# Reading an antibody interface on an OmpA-like domain, change by change

The target is an OmpA-like domain-containing protein from Sphingobium fontiphilum. The binder is an antibody Fv, with H: marking its heavy chain and L: its light chain; numbering runs sequentially along each chain. Nobody has measured binding here: structures and outcomes alike come from a structure prediction model.

Target: MHRRPIFALVMLWATMTSPAAAMSVNFGPVYVRFEGEAGTPADQAAVANLIIAIMSMFPDDNATICSIPSSSKEGAKRRAIVRDLLIAGHIAPSRLETIEFCKESWMSGKDPKGSVMVILNWLKSD

Starting binder: VH: EVQLQQSGAELVKPGASVKLSCTASGFTLARYQIHWVKQRPEQGLEWIGRILAAVNYIKYDPKFQGKATITADTSSNAAYLQLSSLTSEDTAVYFCARASRGLDYWGQGTLVTVSS VL: DIVLTQSPASLAVSLGQRATISCRASESLDLNGANRLHWYQQKPGQPPKLLIYRASKLASGIPTRFSGSGSRTDFTLTINPVEADDVATYYCQQDFFVPLAFGGGTKLEIK

The predicted pose of the binder on its target:
């Protein structure tokens, strides 16, 4: 049994048809870490589950997946891990954009090195 | 009609704690980010933090980490702001607001006055 | 942290004339084609009221004499024509990145 109470609640809300009221919520960046204490596969899965839950609540939002620069050369592998976790959680691939590096304007200078940033709340122009 | 109703004014002593409430009507609170904003007398607006109750996702401005605790009760359709270790710098009006296309609905504000 | 700098801090405008308020962000607020900058009006003793969202979109119930423009780091709120009911403080606010930030405010007075 892999169904969580949060997953069940999210699935119920995903069937709602209130697109204007539910669309435009910026959650800020979410980081999936690969280095340090918070970089275990279990921690990565937990963060991915949070992203999946949010994206399921807001079905019109897309996500951008990008790497925070580090001394490591594993960026492409780490982005793929994150992308695959989200797809395994039933996020349509068409809702996921992958770019090599996060834009400088998206980074705060306090971003965890070697992490993958997921930016939620992509909105089409009105 | 969408509304956010906040609890009444508070007069408290330094060192105490206070818990403010923000009750939603006309929408399901857990489906929206609820934000808390501080405004000191004659001053601008400061963002405290936000909660998305459906997934228990909470973020704070680092300046309020340890000072503020944001919670929600989905059965009461309400969000709460607890302020701890109060000082005169905490004397302010505290607003809750719903996020959608910007902060589109605001509560009326709760005045917290910290005096000895 | 993203800093929003509003100018001027205050201005006085004659009834029927144009008021122009500037907000400059320390970093680009363009998120995949959406500029994450909003404008609020606050009258004394009241909560802020949303006027403009995502730089240029008029909020529900707001008169068309309010308009917003700009992109990336430079944004403008225009009130044309100014009416007596517009006496208030105006704030820009970004929700591009946490912590969210407000500008310092611009106090509009009539002549």

## The site

In the starting model, the heavy chain covers a greasy patch of the target: Phe27 in a loop, and Leu50, Ile54, Met57 and Phe58 in and beside a helix. H:Arg50 also hydrogen-bonds through its side chain to the backbone of target Asn26 and Phe27. The light chain sits over target Trp106, Pro29 and Ile119, while L:Arg54 forms a salt bridge with target Asp126. Each trial below alters the current lead, which at first is this starting binder.

## Trial 1: H:p.Gln33Leu/L:p.Arg36Gln/L:p.Phe96Arg

H:Gln33 (CDR-H1) rests against target Val25 and Phe27. L:Arg36 (CDR-L1) makes only slight contact with target Ser24 and Asn26. L:Phe96 (CDR-L3) packs on target Trp106 and bonds through its backbone to target Asn26. Does the triple variant bind the target more tightly or more loosely than the current lead?

Much more loosely, by prediction, so the lead stays. The model cannot settle on a reliable placement for the variant. One plausible strain is the swap of an aromatic ring for a charged chain beside Trp106, but three changes arrive together and none can be singled out.

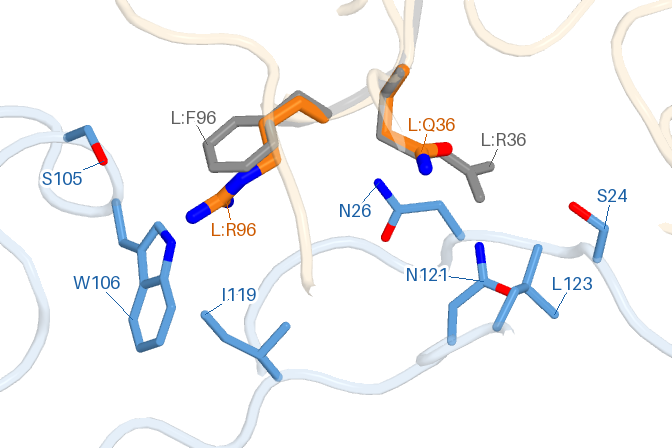
L:p.Phe96Arg and L:p.Arg36Gln near target Trp106, Asn26 and Leu123, with the variant laid onto the earlier design's pose; old side chains are gray, new ones orange and target residues blue. Throughout, dashed lines are the polar contacts of just the one model drawn; a bond that most other predictions lack is treated as absent in the text.

## Trial 2: H:p.Ala30Thr/H:p.Leu52Phe/L:p.Lys57Asn

H:Ala30 (CDR-H1) grazes target Met57. H:Leu52 (CDR-H2) packs on target Phe27, Met57 and Phe58. L:Lys57 (CDR-L2) lies against target Asp126. Does this set improve or worsen binding?

Neither; it is predicted to be about neutral, and the lead stays. H:Phe52 keeps all the contacts of leucine and adds target Ile54, while H:Thr30 and L:Asn57 hold no steady contact. Perhaps the larger ring offsets the loss of a positive charge near Asp126.

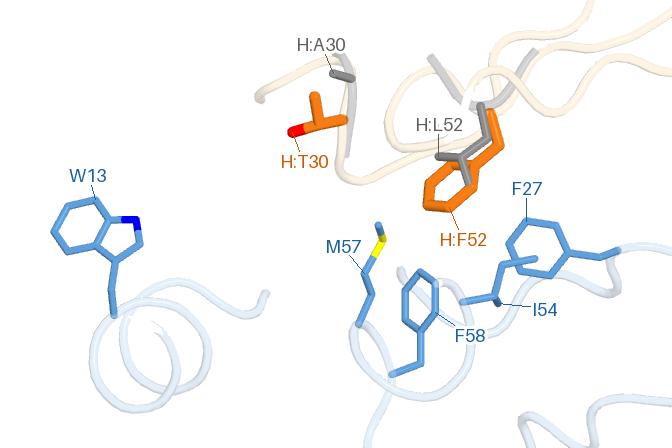
H:p.Leu52Phe and H:p.Ala30Thr beside target Phe27, Ile54, Met57 and Phe58.

## Trial 3: H:p.Gln33Leu

Here one change from trial 1 stands alone. H:Gln33 still touches target Val25 and Phe27. How does replacing it with leucine look for binding?

Very poor: predicted binding deteriorates sharply, and the lead stays. The complex again has no dependable placement. Leucine should suit greasy neighbors, so the contacts do not explain the result; all it shows is that this change fails on this background.

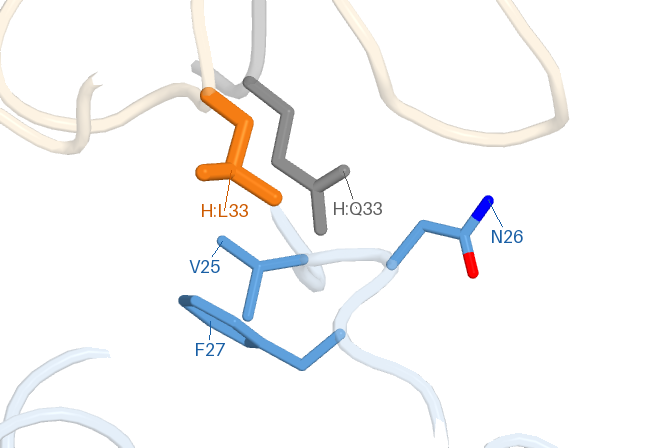
H:p.Gln33Leu beside target Val25, Asn26 and Phe27.

## Trial 4: H:p.Ala99Phe/L:p.Tyr53Asp/L:p.Phe97Ile

H:Ala99 (CDR-H3) brushes target Val25. L:Tyr53, in the framework, is lightly in touch with target Asp126. L:Phe97 (CDR-L3) packs on target Pro29 and Trp106. Is the variant expected to bind more tightly or more loosely than the current lead?

Far more loosely, the model suggests, so nothing is carried forward. No trustworthy pose emerges. L:Asp53 would put a negative charge near the target's own Asp126, a likely source of repulsion, though the other two changes may contribute just as much.

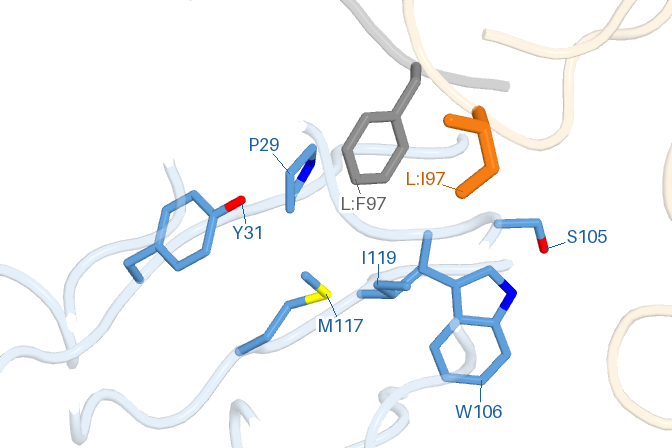
L:p.Phe97Ile beside target Pro29, Trp106 and Ile119.

## Trial 5: H:p.Gln33Leu/H:p.Leu52Phe/L:p.Arg36Trp

H:Gln33 and H:Leu52 have the contacts already described, on target Val25 and Phe27 and on Phe27, Met57 and Phe58. L:Arg36 still makes only slight contact with Ser24 and Asn26. Does the combination improve or worsen binding to the target?

It improves it, by prediction, and the variant becomes the current lead. H:Leu33 now sits on target Val25 and Phe27, H:Phe52 adds Ile54, and L:Trp36 packs on Asn26. L:Phe97 gains target Met107, while H:Tyr32 gives up Ala21. More hydrophobic and aromatic surface against a greasy patch is a reasonable explanation. The leucine that fails alone is tolerated in this company, but which partner rescues it is not resolved.

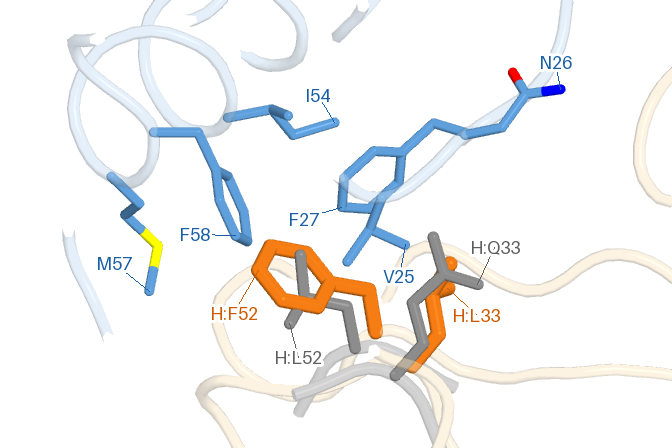
H:p.Leu52Phe and H:p.Gln33Leu beside target Val25, Phe27, Ile54, Met57 and Phe58.

## Trial 6: H:p.Val55Ile/L:p.Leu31Met/L:p.Trp36Arg

H:Val55 (CDR-H2) packs on target Leu50. L:Leu31 (CDR-L1) packs on target Trp106, Ile119 and Trp122, and L:Trp36 on target Asn26. How does this triple look for binding?

Poor, and by a large margin: predicted binding collapses and the lead stays. No pose can be relied on. Returning position 36 to arginine removes an aromatic contact, but the starting binder carries arginine there too, so that alone is not a sufficient explanation.

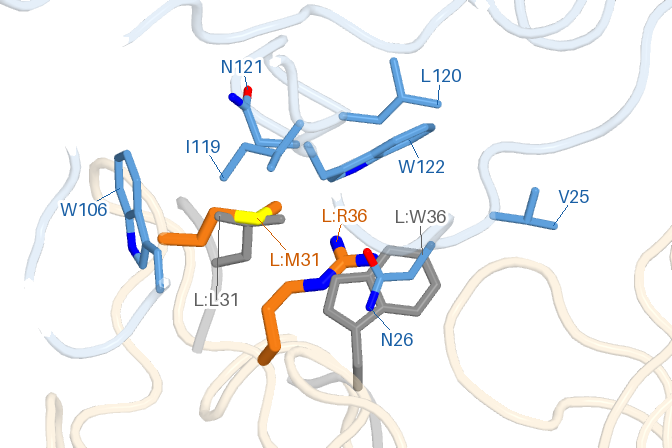
L:p.Leu31Met and L:p.Trp36Arg beside target Asn26, Trp106, Ile119 and Trp122.

## Trial 7: L:p.Asp95Glu

L:Asp95 (CDR-L3) makes a hydrogen bond from its backbone to target Asn26. Is the glutamate variant predicted to bind more tightly or more loosely than the current lead?

Neither; it is expected to bind about as well, and the lead stays. L:Glu95 keeps the backbone bond, and its side chain adds another to the backbone of Asn26. Elsewhere L:Trp36 gains target Val25 and L:Arg54 gains Leu123, while L:Leu31 loses Ile119. The charge is conserved and the gains and losses seem to cancel.

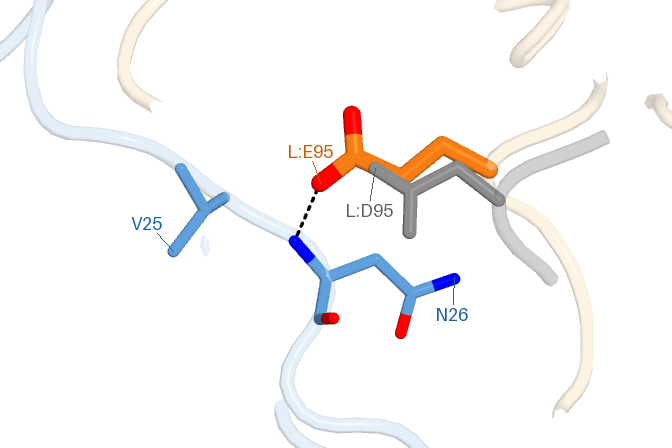
L:p.Asp95Glu beside target Val25 and Asn26.

## Trial 8: H:p.Leu33Arg

H:Leu33 packs on target Val25 and Phe27. Does arginine here improve or worsen binding?

It worsens it severely, by prediction, and the lead stays. The model loses its confident placement. A long, charged side chain is probably ill suited to these two hydrophobic neighbors.

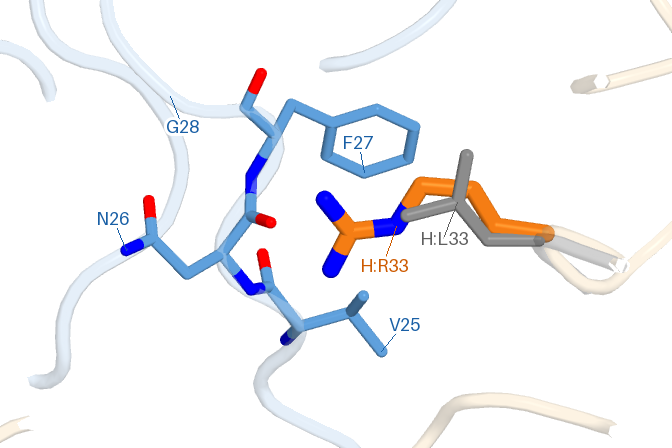
H:p.Leu33Arg beside target Val25, Asn26 and Phe27, with the variant laid onto the earlier design's pose.

## Trial 9: H:p.Val55Ile/H:p.Ser100Phe/L:p.Asp95Val

H:Val55 packs on target Leu50, H:Ser100 (CDR-H3) skims target Met23, Ser24 and Val25, and L:Asp95 holds target Asn26 through its backbone. How does the trio look for binding?

Very poor; predicted binding falls far, and the lead stays. Yet contacts persist: H:Ile55 shifts to target Ile54, H:Phe100 packs on Ala22, and L:Val95 keeps its backbone bond. L:Phe97 loses Met107. These modest shifts do not account for so large a drop.

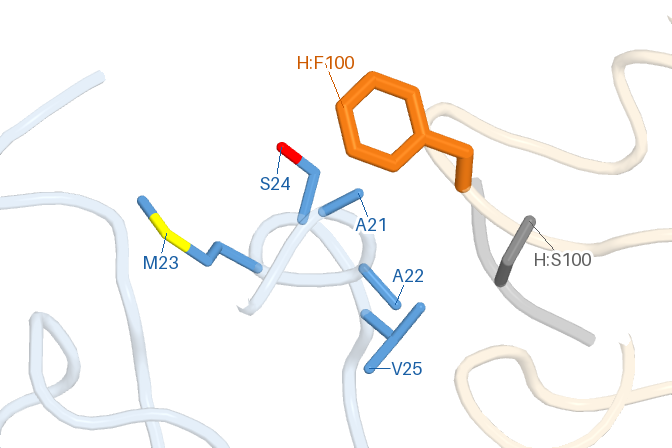
H:p.Ser100Phe beside target Ala21, Ala22, Met23 and Val25.

## Trial 10: H:p.Arg31Met/H:p.Arg50Met/H:p.Phe52Trp

H:Arg31 (CDR-H1) packs on target Met57. H:Arg50 (CDR-H2) packs on target Phe27 and hydrogen-bonds to its backbone. H:Phe52 covers Phe27, Ile54, Met57 and Phe58. Would this variant bind more tightly or more loosely than the current lead?

Much more loosely, according to the prediction, so the lead stays. The complex has no reliable pose. Methionine cannot replace the hydrogen bond from H:Arg50, which may matter, but the three changes are not separated.

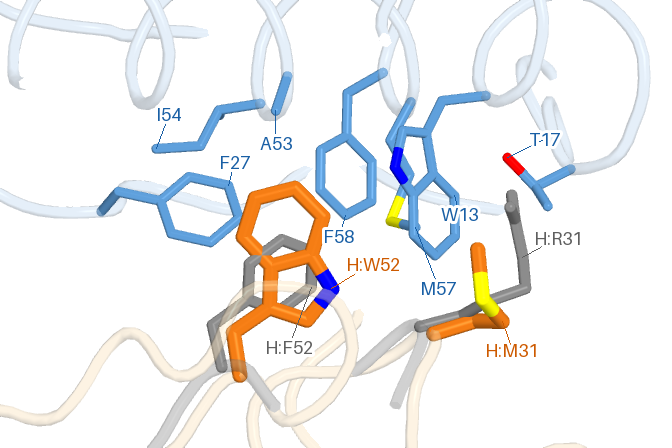
H:p.Phe52Trp and H:p.Arg31Met beside target Phe27, Ile54, Met57 and Phe58.

## Trial 11: L:p.Leu31Phe/L:p.Phe96Arg/L:p.Phe97Leu

L:Leu31 packs on target Trp106, Ile119 and Trp122. L:Phe96 packs on Trp106, and L:Phe97 on Pro29, Trp106 and Met107. Does the set improve or worsen binding?

It is predicted to improve it, and this variant becomes the current lead. L:Phe31 reaches target Pro29, Trp106, Ile119 and Asn121. The side chain of L:Arg96 hydrogen-bonds to the backbone of Trp106, and L:Leu97 moves to Ser108. H:Val55 gains Ala53, L:Ala34 gains Leu123 and L:Trp36 gains Asn121, whereas H:Leu33 loses Val25 and H:Arg50 loses its packing on Phe27. The new aromatic ring and hydrogen bond plausibly help, with the credit shared among the three.

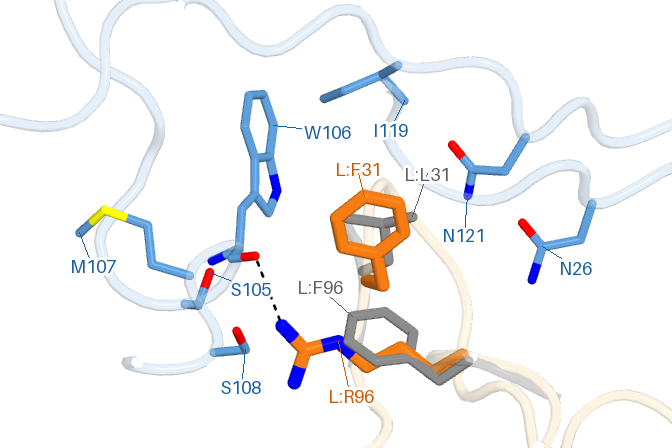
L:p.Leu31Phe and L:p.Phe96Arg beside target Trp106, Met107, Ser108 and Ile119, with the old binder laid onto the new pose.

## Trial 12: H:p.Tyr32Lys/L:p.Glu27Lys/L:p.Arg54Lys

H:Tyr32 (CDR-H1) packs on target Met23. L:Glu27 (CDR-L1) just reaches target Ser108, and L:Arg54 (CDR-L2) packs on Leu123. How do three lysines look for binding?

Poor; binding is predicted to weaken, and the lead stays. L:Lys27 gains a hydrogen bond to the backbone of Ser108, and L:Lys54 a salt bridge with Asp126. But H:Lys32 has no steady contact, H:Arg101 loses its own salt bridge with Asp126, H:Tyr57 loses Ile54 and L:Phe31 loses Asn121. The new polar contacts apparently do not repay these losses.

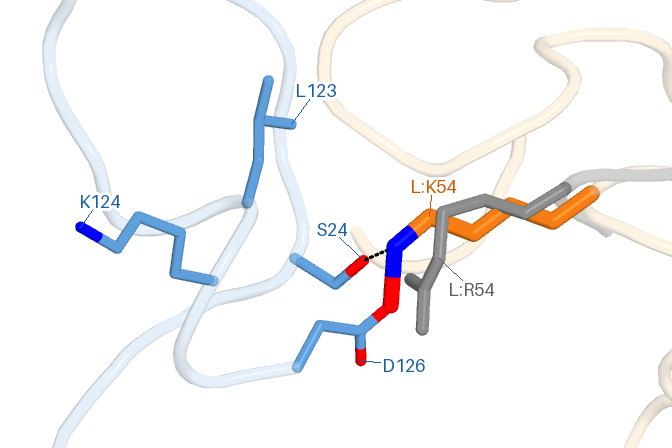
L:p.Arg54Lys beside target Leu123, Lys124 and Asp126.

## Trial 13: H:p.Leu33Phe/H:p.Arg50Leu/L:p.Trp36Tyr

H:Leu33 packs on target Phe27. H:Arg50 hydrogen-bonds to the backbone of Asn26 and Phe27. L:Trp36 packs on Asn26, Asn121 and Leu123. Is this variant likely to bind more tightly or more loosely than the current lead?

Far more loosely, by prediction, so the lead stays. Once more the pose cannot be trusted. Leucine at H:50 has no polar group in its side chain to make the lost hydrogen bonds, a likely but unisolated cause.

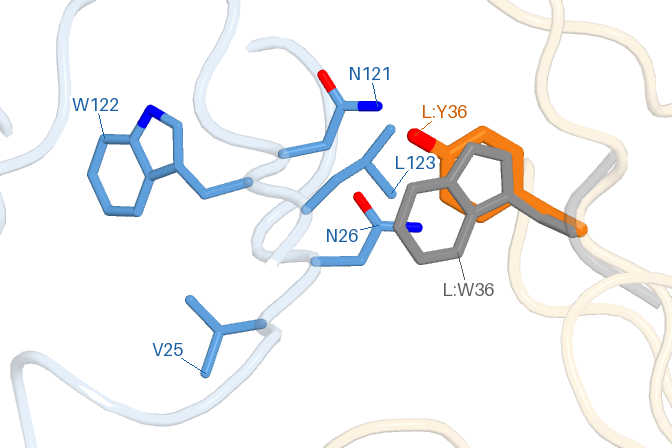
L:p.Trp36Tyr beside target Asn26, Asn121 and Leu123, with the variant laid onto the earlier design's pose.

## Trial 14: H:p.Phe52Ser

H:Phe52 packs on target Phe27, Met57 and Phe58. Does serine improve or worsen binding?

It worsens it greatly, the model predicts, and the lead stays. Confidence in the pose disappears. Serine is small and polar, so it probably cannot fill the space of a ring among hydrophobic residues.

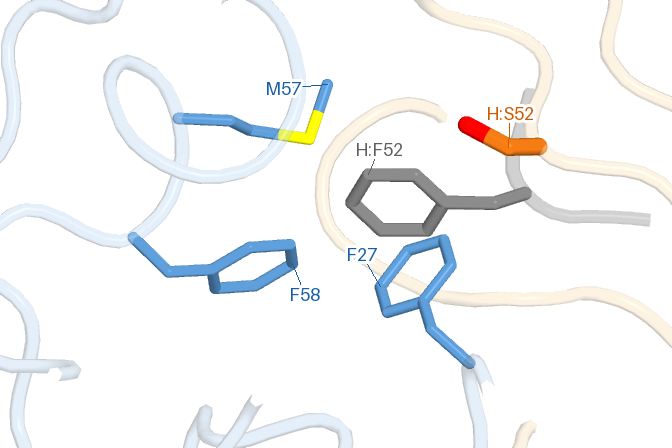
H:p.Phe52Ser beside target Phe27, Met57 and Phe58.

## Trial 15: L:p.Trp36Gln

L:Trp36 packs on target Asn26, Asn121 and Leu123. How does glutamine look for binding?

Promising: binding is predicted to improve, and the variant becomes the current lead. L:Gln36 itself only skims Asn26 and Leu123. Meanwhile L:Asn32 gains a hydrogen bond to target Lys103 and a backbone one to Ser105, and H:Leu33 regains Val25. H:Val55 loses Ala53, H:Tyr57 loses Ile54 and L:Phe31 loses Asn121. A smaller side chain may let its neighbors settle better.

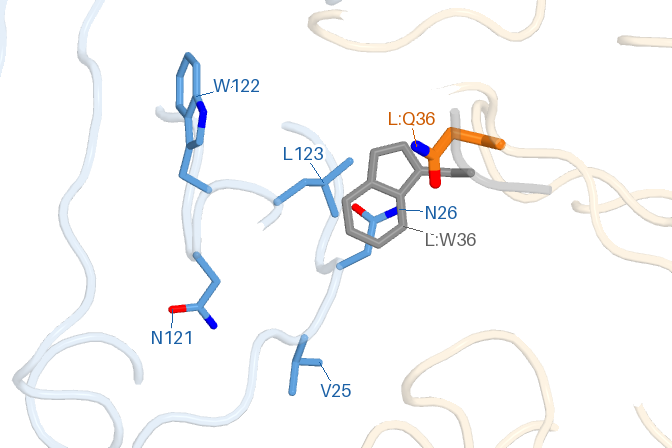
L:p.Trp36Gln beside target Asn26, Asn121 and Leu123.

## The overall best

The variant from trial 15 is the best of the series, predicted to be far better than the starting binder. It differs by H:p.Gln33Leu/H:p.Leu52Phe/L:p.Leu31Phe/L:p.Arg36Gln/L:p.Phe96Arg/L:p.Phe97Leu. Remarkably, it contains all three changes of trial 1, which fail together on the original background.

Final binder: VH: EVQLQQSGAELVKPGASVKLSCTASGFTLARYLIHWVKQRPEQGLEWIGRIFAAVNYIKYDPKFQGKATITADTSSNAAYLQLSSLTSEDTAVYFCARASRGLDYWGQGTLVTVSS VL: DIVLTQSPASLAVSLGQRATISCRASESLDFNGANQLHWYQQKPGQPPKLLIYRASKLASGIPTRFSGSGSRTDFTLTINPVEADDVATYYCQQDRLVPLAFGGGTKLEIK

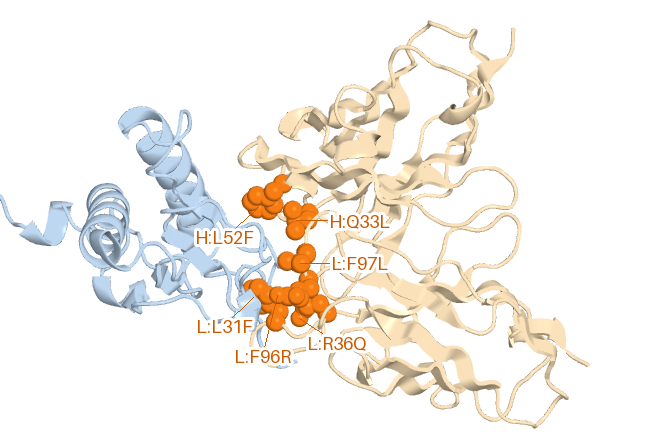
The whole final complex, with the target pale blue, the binder pale orange and the side chains that differ from the start as orange spheres.

## What this target wants from a binder

The predictions favor a hydrophobic side chain at H:52, against target Phe27, Met57 and Phe58. Leucine and phenylalanine both serve, while serine alone is very costly; tryptophan appears only in a failed group. At H:33, leucine suits Val25 and Phe27 once its surroundings are right, and arginine is to be avoided.

Arginine at H:50 looks worth keeping for its hydrogen bond to the target's loop backbone: both groups that remove it fail, though neither isolates it. Valine at H:55 deserves similar caution, since isoleucine occurs only in failed groups.

On the light chain, the best design places phenylalanine at L:31 over Pro29, Trp106 and Ile119, and arginine at L:96, whose side chain bonds to the backbone of Ser105 and Met107. These arrive together with L:Leu97, so their separate worth is unknown. At L:36, glutamine beats tryptophan in the later background, a reminder that more contact at one position is not always better.

Near target Asp126, positive charge is a sensible match, as H:Arg101 and L:Lys57 show in the final model, and added negative charge is a risk. Above all, a side chain should be judged with its neighbors: the same change can fail in one setting and belong to the best design in another.